# Designing a minibinder for HybF

The target is the hydrogenase maturation factor HybF from Salmonella typhimurium.

Target sequence: MHELSLCQSAVEIIQQQAEQHGVARVTGVWLEIGALSCVEERAVRFSFDIACQGTLAQGCELHIDYRPAQAWCWDCSQVVEILRHDAQCPHCHGDRLRVDTGDSLKVKSIEVE

Starting binder sequence: SNHRANRAAAEAIRELKELFRQVVKILKNPEGASEEERERVRRKLRRIKRRVERKLRRGDYASEAQREYYEEMVEGIEMMIRQL

Here is the predicted structure of the unmutated complex.
């Protein structure tokens, strides 16, 4: 999944919702990004700013929340949260993890005027 | 809040908005874009990148905030080129 396409899609959805609800401006956007995604935060912020040009979200405050990935630890037989691809189980320090990651960028919420 | 610096960034952003749209279109349908079309977009992106990098090297920015924005712009352009 390409972060550029996700940013553009997110802004299109935001613009559509803003127009449908008659809001004057979108002043804040909260994005949720998976911690294991291979994204550069500065590049996401820039891409989002570019996508917002000419929309009701132009100039909004962008907030990025990172979501931990969930993984099954075969050594402990439990679900654990990890923040890196090379992480060890936080409980037993084993490295036999099956990572279950979803798509990495979603609009969590927006603030409007 | 430096108006001169904001105008310069706004002009670069307008140029990049059109190219960003083209990049996203290609990424959504990769089979619909020839390598020649991809390279044409890359060349335009590289031209803008070089212009911004020159401003960074020469200190041609009004504030630390403007410098940081130019650095973000270069990184964003590099990502677009890489994903094409």
């Amino acid at each position: 999944m390409h972060e550029l396409s996700l940013c553009q899609s997110a802004v299109e959805i935001i613009q559509q919702q803003a127009e449908q609800h008659g809001v004057a401006r979108v002043t804040g956007v909260w994005l949720e990004i998976g911690a294991l995604s291979c994204v550069e935060e500065r590049a996401v912020r820039f891409s989002f700013d570019i996508a917002c040009q000419g929309t009701l979200a132009q100039g909004c405050e962008l907030h990025i929340d990172y979501r931990p990935a969930q993984a099954w630890c075969w050594d402990c037989s439990q679900v654990v949260e990890i923040l890196r691809h090379d992480a060890q189980c936080p409980h037993c320090h084993g490295d036999r993890l099956r990572v279950d990651t979803g798509d990495s960028l979603k609009v969590k919420s927006i603030e409007v005027e | 809040s430096n108006h001169r610096a904001n105008r310069a960034a706004a002009e670069a952003i307008r140029e990049l908005k059109e190219l960003f749209r083209q990049v996203v279109k290609i990424l959504k349908n990769p089979e619909g874009a020839s390598e020649e079309e991809r390279e044409r977009v890359r060349r335009k992106l590289r031209r803008i990148k070089r212009r911004v990098e020159r401003k960074l090297r020469r200190g041609d920015y009004a504030s630390e905030a403007q410098r940081e924005y130019y650095e973000e712009m270069v990184e964003g352009i590099e990502m677009m080129i890489r994903q094409l």

All the complexes described here are computer models, and the binding outcomes drawn from them are predictions, not measurements.

## Binder helix 3, opposite the target's N-terminus and F46 region

What happens when M79->Q puts an amide on helix 3 of the starting binder?

Predicted affinity is lower. Binder M79 rests against target L4 and A43, whereas the glutamine variant cannot be placed on the target with confidence. The two side chains are similar in length, so the likely problem is a polar group facing two nonpolar ones. The starting design remains the incumbent, the best design so far and the basis for the next variant.

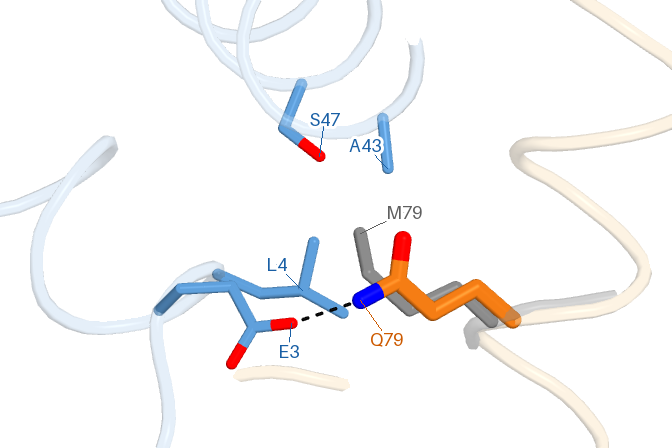
M79->Q is shown with the old side chain in gray, the new one in orange, and target E3, L4, A43 and S47 in blue. The close-ups each come from a single predicted structure, whose polar contacts are dashed; the text counts only contacts that most of the models share.

How does the binder fare with E72->M, which trades an acid for a flexible, nonpolar side chain?

It becomes a better predicted binder. Binder E72 lies against target R42, while the methionine meets target R45 and F46. Elsewhere, binder M80 gains contact with target F46, but binder L27 leaves target H2, binder E71 loses its salt bridge to target R42, and binder Q83 loses its hydrogen bond to target E3. Covering the aromatic ring of F46 appears to outweigh these losses. E72->M is carried forward.

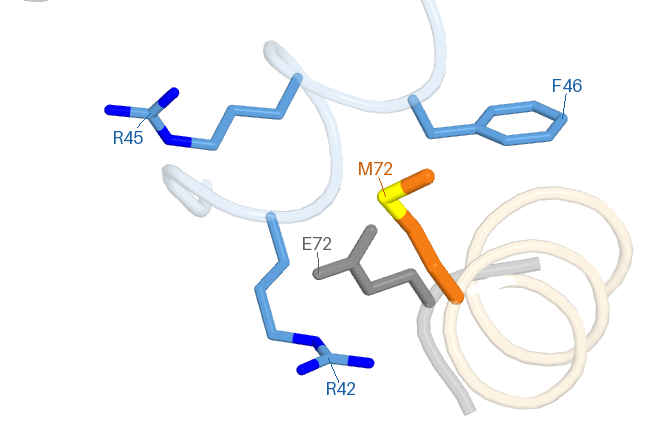
E72->M is shown beside target R42, R45 and F46.

Does a negative charge near the binder's C-terminus, from Q83->E, make a difference?

Predicted affinity is about the same. In the incumbent, binder Q83 only grazes target L4. The glutamate forms a hydrogen bond to target H2, and binder L27 regains contact with that histidine. A hydrogen bond at the edge of an interface competes with water, which may be why it adds so little. The incumbent keeps Q83.

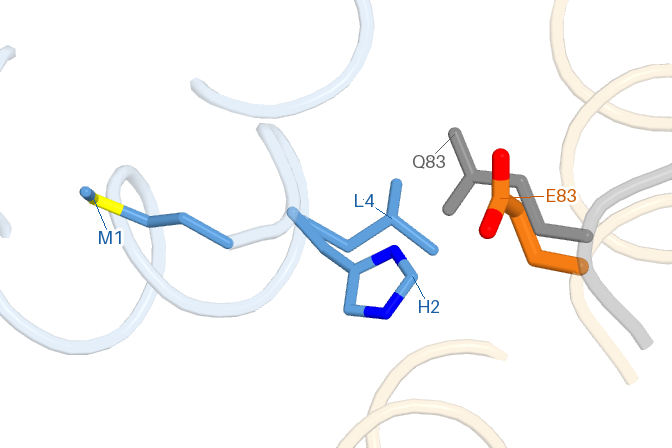
Target M1, H2 and L4 are drawn around Q83->E.

What does M72->R do by bringing a positive charge to helix 3?

It gives a predicted loss. Binder M72 lies against target R45 and F46, but the arginine makes only glancing contact with F46. Binder K17 also loses its hydrogen bond to the backbone of target I50, although binder L27 gains target H2 and binder M79 gains target F46. A positive side chain is probably a poor match for a ring flanked by the target's own R42 and R45. Methionine stays.

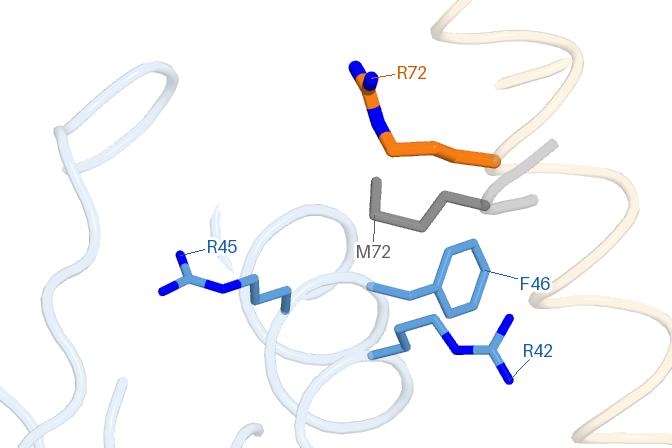
M72->R appears with target R42, R45 and F46.

How does the end of helix 3 respond to a branched hydrocarbon, Q83->I?

There is no appreciable change in predicted affinity. Where the glutamine just brushes target L4, the isoleucine sits against both H2 and L4. Binder L27 also reaches target H2, while binder M72 loses target R45. These changes may offset one another, but since glutamate also has little effect, position 83 probably contributes little. The substitution is not kept.

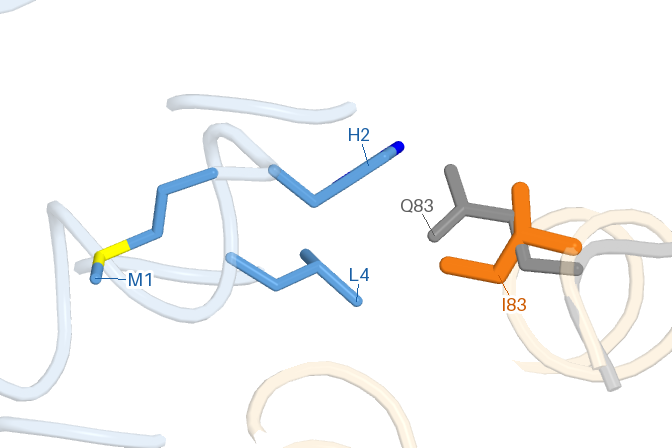
Q83->I is drawn next to target M1, H2 and L4.

## Helices 1 and 3 around target F46 and L4

What follows from L16->W, which places a large aromatic side chain on binder helix 1?

Predicted affinity is far lower. Binder L16 contacts target F46, and with tryptophan in its place the model finds no reliable arrangement of the complex. Both residues are hydrophobic, so size and shape are the likely cause: the rigid double ring may not fit where leucine does. The incumbent retains L16.

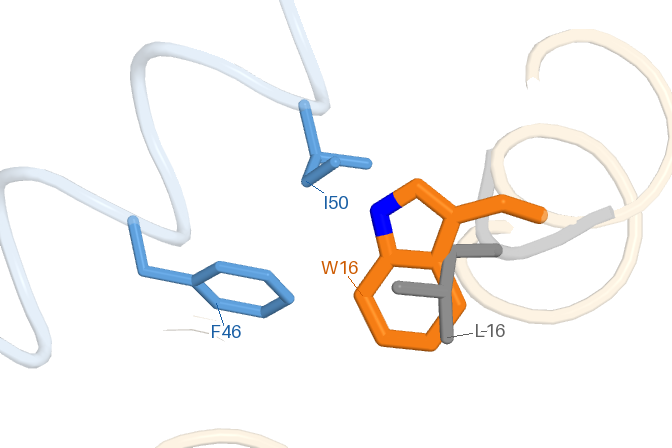
L16->W is shown with target F46 and I50, with the variant laid onto the earlier design's pose.

What does the same side chain do on helix 3, as M72->W?

This is a predicted gain. The tryptophan keeps the methionine's contacts with target R45 and F46 and extends to D49, and binder V23 now touches target L4. A broad indole ring can lie against both an aromatic ring and the long side chain of an arginine, so it plausibly covers this patch more fully. The W72 variant becomes the incumbent.

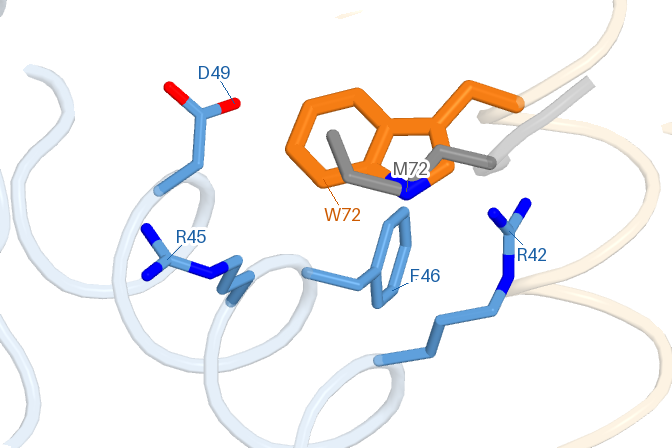
Target R42, R45, F46 and D49 accompany M72->W.

How does the design respond when F20->V replaces a ring on helix 1 with a short, branched side chain?

The variant is a much poorer predicted binder. Binder F20 touches target L4 and Q8 on one helix and S47, I50 and A51 on another. With valine, the binder's placement becomes uncertain. Valine is presumably too short to span the two target helices, which suggests that hydrophobic character alone is insufficient here. F20 is retained.

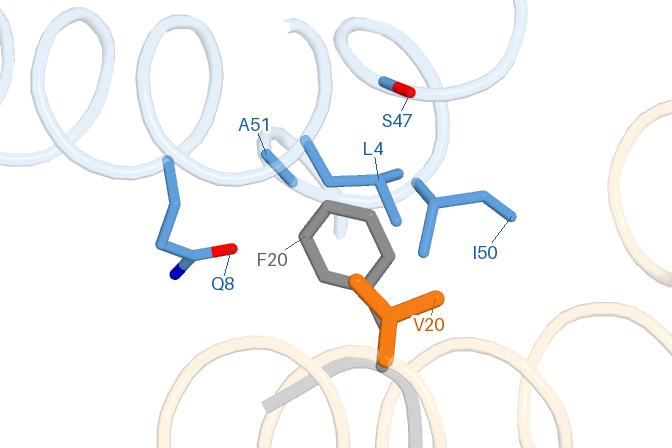
F20->V is shown among target L4, Q8, S47, I50 and A51.

What is the effect of more bulk on helix 3, through M79->W?

The result is a predicted loss. In the incumbent, binder M79 contacts target L4, A43 and F46. Tryptophan keeps L4 and A43 but exchanges F46 for the charged E3, while binder K17 adds a packing contact with target A51. The flexible methionine may follow this nonpolar surface more closely than a rigid ring can. The incumbent is unchanged.

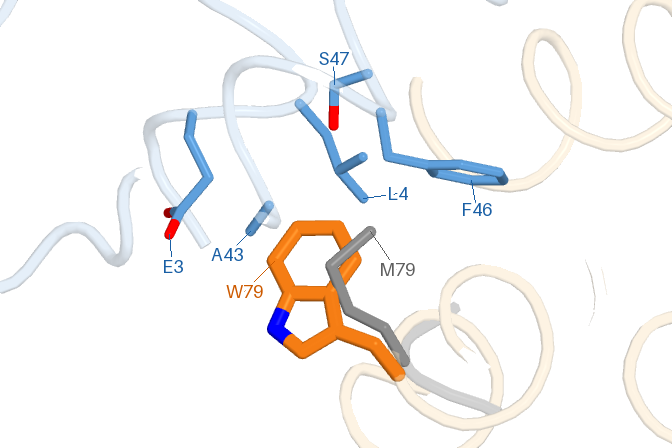
M79->W appears alongside target E3, L4, A43, F46 and S47.

Does one extra carbon on helix 1, from V24->L, matter?

It does, and predicted affinity is much lower. Valine and leucine both touch target L4, S5 and Q8, and the only other change is a new contact between binder L27 and target M1. The contacts do not explain so large a loss. Crowding by the longer side chain is one possibility. V24 stays.

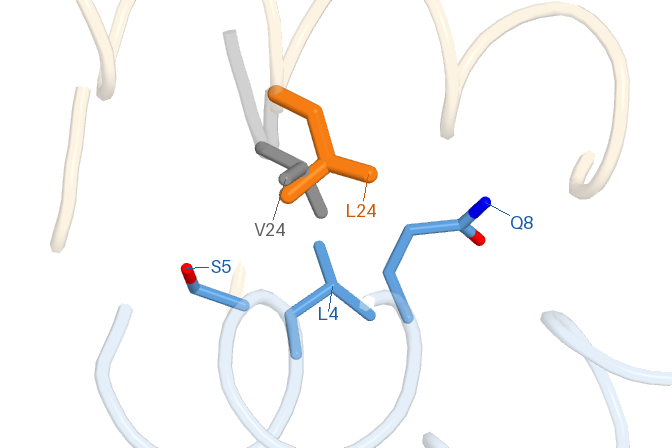
V24->L is drawn with target L4, S5 and Q8.

What if M79->K keeps a long, flexible side chain but gives it a charged tip?

The predicted loss is large. Binder M79 sits among target L4, A43 and F46, and the lysine variant yields no dependable model of binding. Removing a charge from water to place it among nonpolar groups is likely to be costly. Together with glutamine and tryptophan, this suggests that the site needs a side chain that is both nonpolar and adaptable. Methionine is kept.

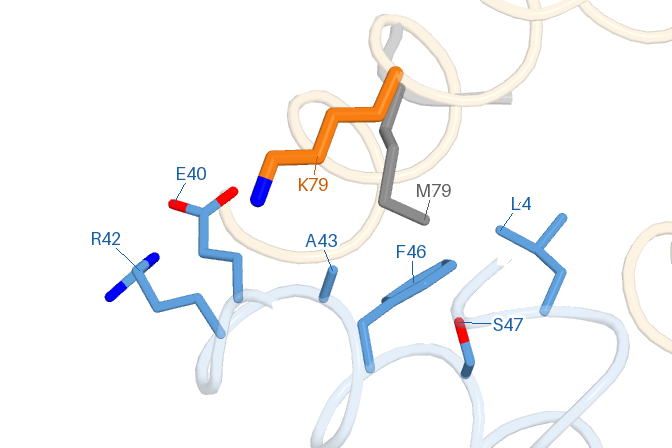
M79->K is shown with target L4, E40, R42, A43, F46 and S47, with the variant superimposed on the earlier design's pose.

## Binder helix 1, from target I50 to the N-terminal helix

How does K17->V, which removes a long side chain and its amine, affect the design?

Predicted affinity holds roughly level. Binder K17 lies against target I50 and donates hydrogen bonds to the backbone of I50, A51 and Q53. Valine cannot form those bonds but nestles against target I50 and Q53. Meanwhile, binder L16 loses target I50 and binder F20 loses target Q8. Close packing, with no charge to strip of water, may compensate for the missing bonds. The incumbent keeps its lysine.

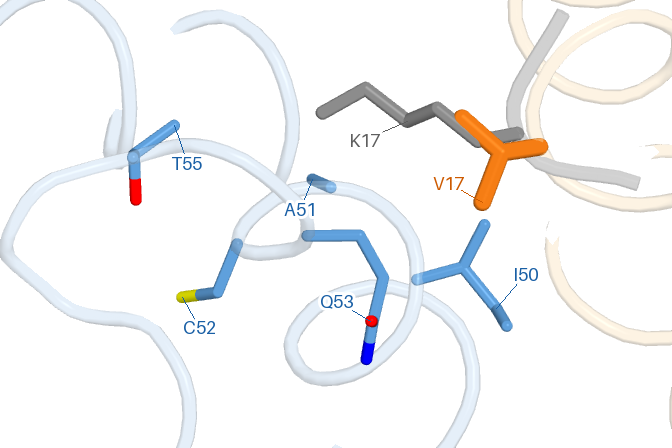
Target I50, A51, C52, Q53 and T55 are drawn around K17->V.

What comes of F20->L, which swaps the aromatic ring for a medium-sized aliphatic side chain?

It makes a poorer predicted binder. Leucine retains the contacts with target I50 and A51 but misses L4, Q8 and S47. Binder V23 and M80 also lose touch with target L4. The loss is milder than with valine, consistent with reach being important: leucine meets one target helix, while phenylalanine bridges both. F20 remains.

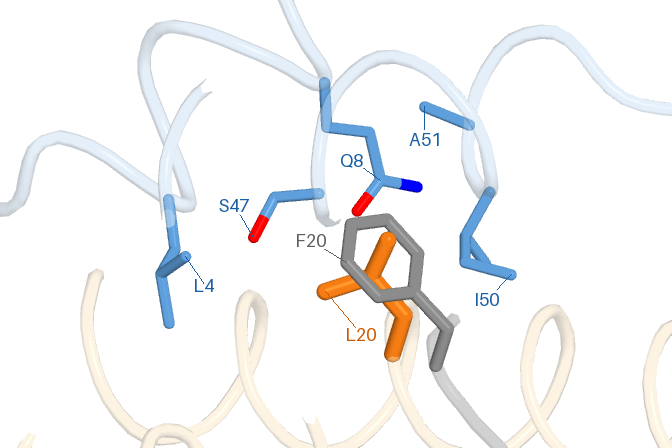
F20->L appears with target L4, Q8, S47, I50 and A51.

What does L27->Y do by placing a phenol ring near the end of helix 1?

Predicted affinity is lower. Binder L27 contacts target H2 and L4, whereas the tyrosine meets M1 and S5. Farther along the helix, binder I13 gains target I50, but binder L16 loses target F46 and binder F20 loses target Q8. The larger ring may shift the helix and loosen its central contacts, in addition to leaving L4. The substitution is dropped.

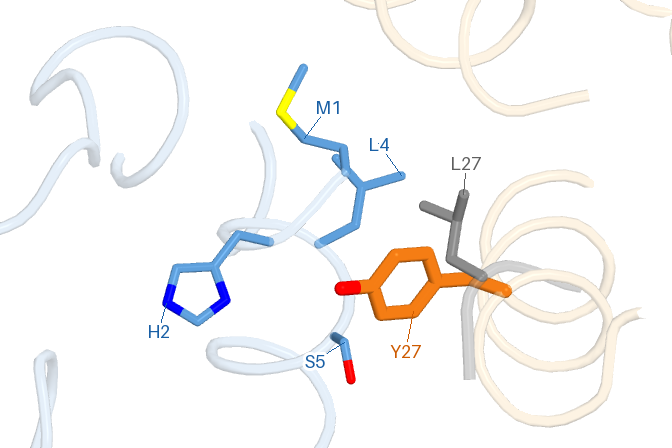
L27->Y is shown near target M1, H2, L4 and S5.

How does leucine compare with lysine in K17->L?

It brings a large predicted loss. Leucine keeps the contact with target I50 but gives up the backbone hydrogen bonds to I50, A51 and Q53. Their absence cannot be the whole explanation, because valine lacks them too and is tolerated. Lysine and valine each engage target Q53 while leucine does not, so that contact, or the shape that permits it, may be what matters. K17 stays.

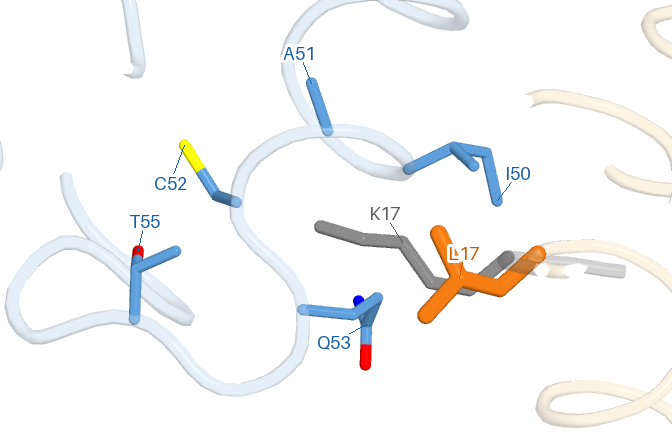
K17->L is drawn beside target I50, A51, C52, Q53 and T55.

What happens when R21->L replaces a charged residue on helix 1 with a nonpolar one?

Predicted affinity is higher. Binder R21 has no consistent contact with the target, while the leucine settles against target Q8. Binder F20 and V24 already touch that glutamine, so leucine probably extends their nonpolar patch along its side chain. R21->L is carried forward.

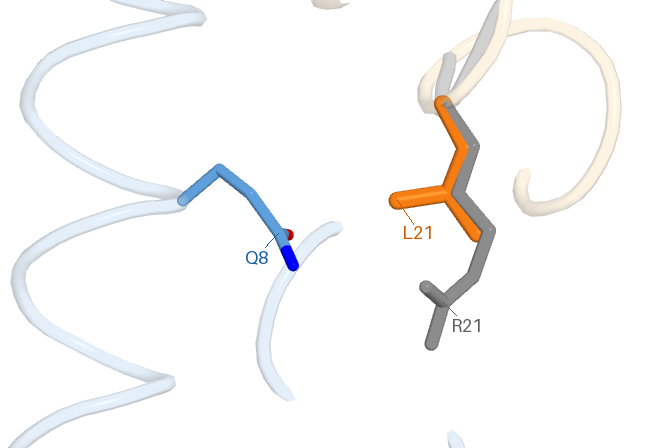
R21->L is shown with target Q8.

## The whole interface

The best design overall carries E72->W, reached by way of methionine, and R21->L. It is a far better predicted binder than the starting design, and its interface is modeled with confidence.

Final binder sequence: SNHRANRAAAEAIRELKELFLQVVKILKNPEGASEEERERVRRKLRRIKRRVERKLRRGDYASEAQREYYEWMVEGIEMMIRQL

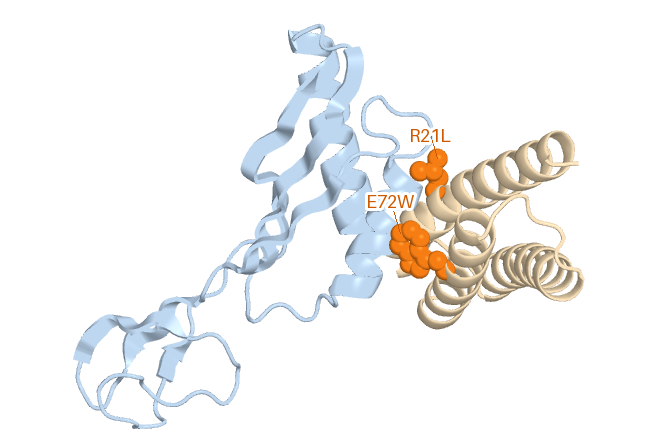
The whole final complex is shown with the target in pale blue, the binder in pale orange, and the side chains that differ from the start as orange spheres.

The predictions favor a binder that covers target L4, F46 and I50 with closely fitted nonpolar side chains. On binder helix 1, they prefer phenylalanine at position 20 to bridge the two target helices, leucine at 16 and 27, a compact valine at 24, and leucine at 21 against target Q8. Position 17 accepts lysine or valine, both of which reach target Q53.

On binder helix 3, they favor a broad aromatic side chain at position 72, over target R45, F46 and D49, and a flexible methionine at 79, against target L4, A43 and F46. Position 83 is indifferent among the residues tried. The final model also has binder M80 against target L4 and F46, a hydrogen bond from binder Y69 to target D49, and a salt bridge from binder E75 to target R42, though no variant tests these positions.

The predictions disfavor charge at binder position 72, polar or charged groups at 79, smaller side chains at 20, and leucine at 17. Extra bulk helps predicted affinity at 72, but is best avoided at 16, 24, 27 and 79, where the existing side chains appear to suit the available space.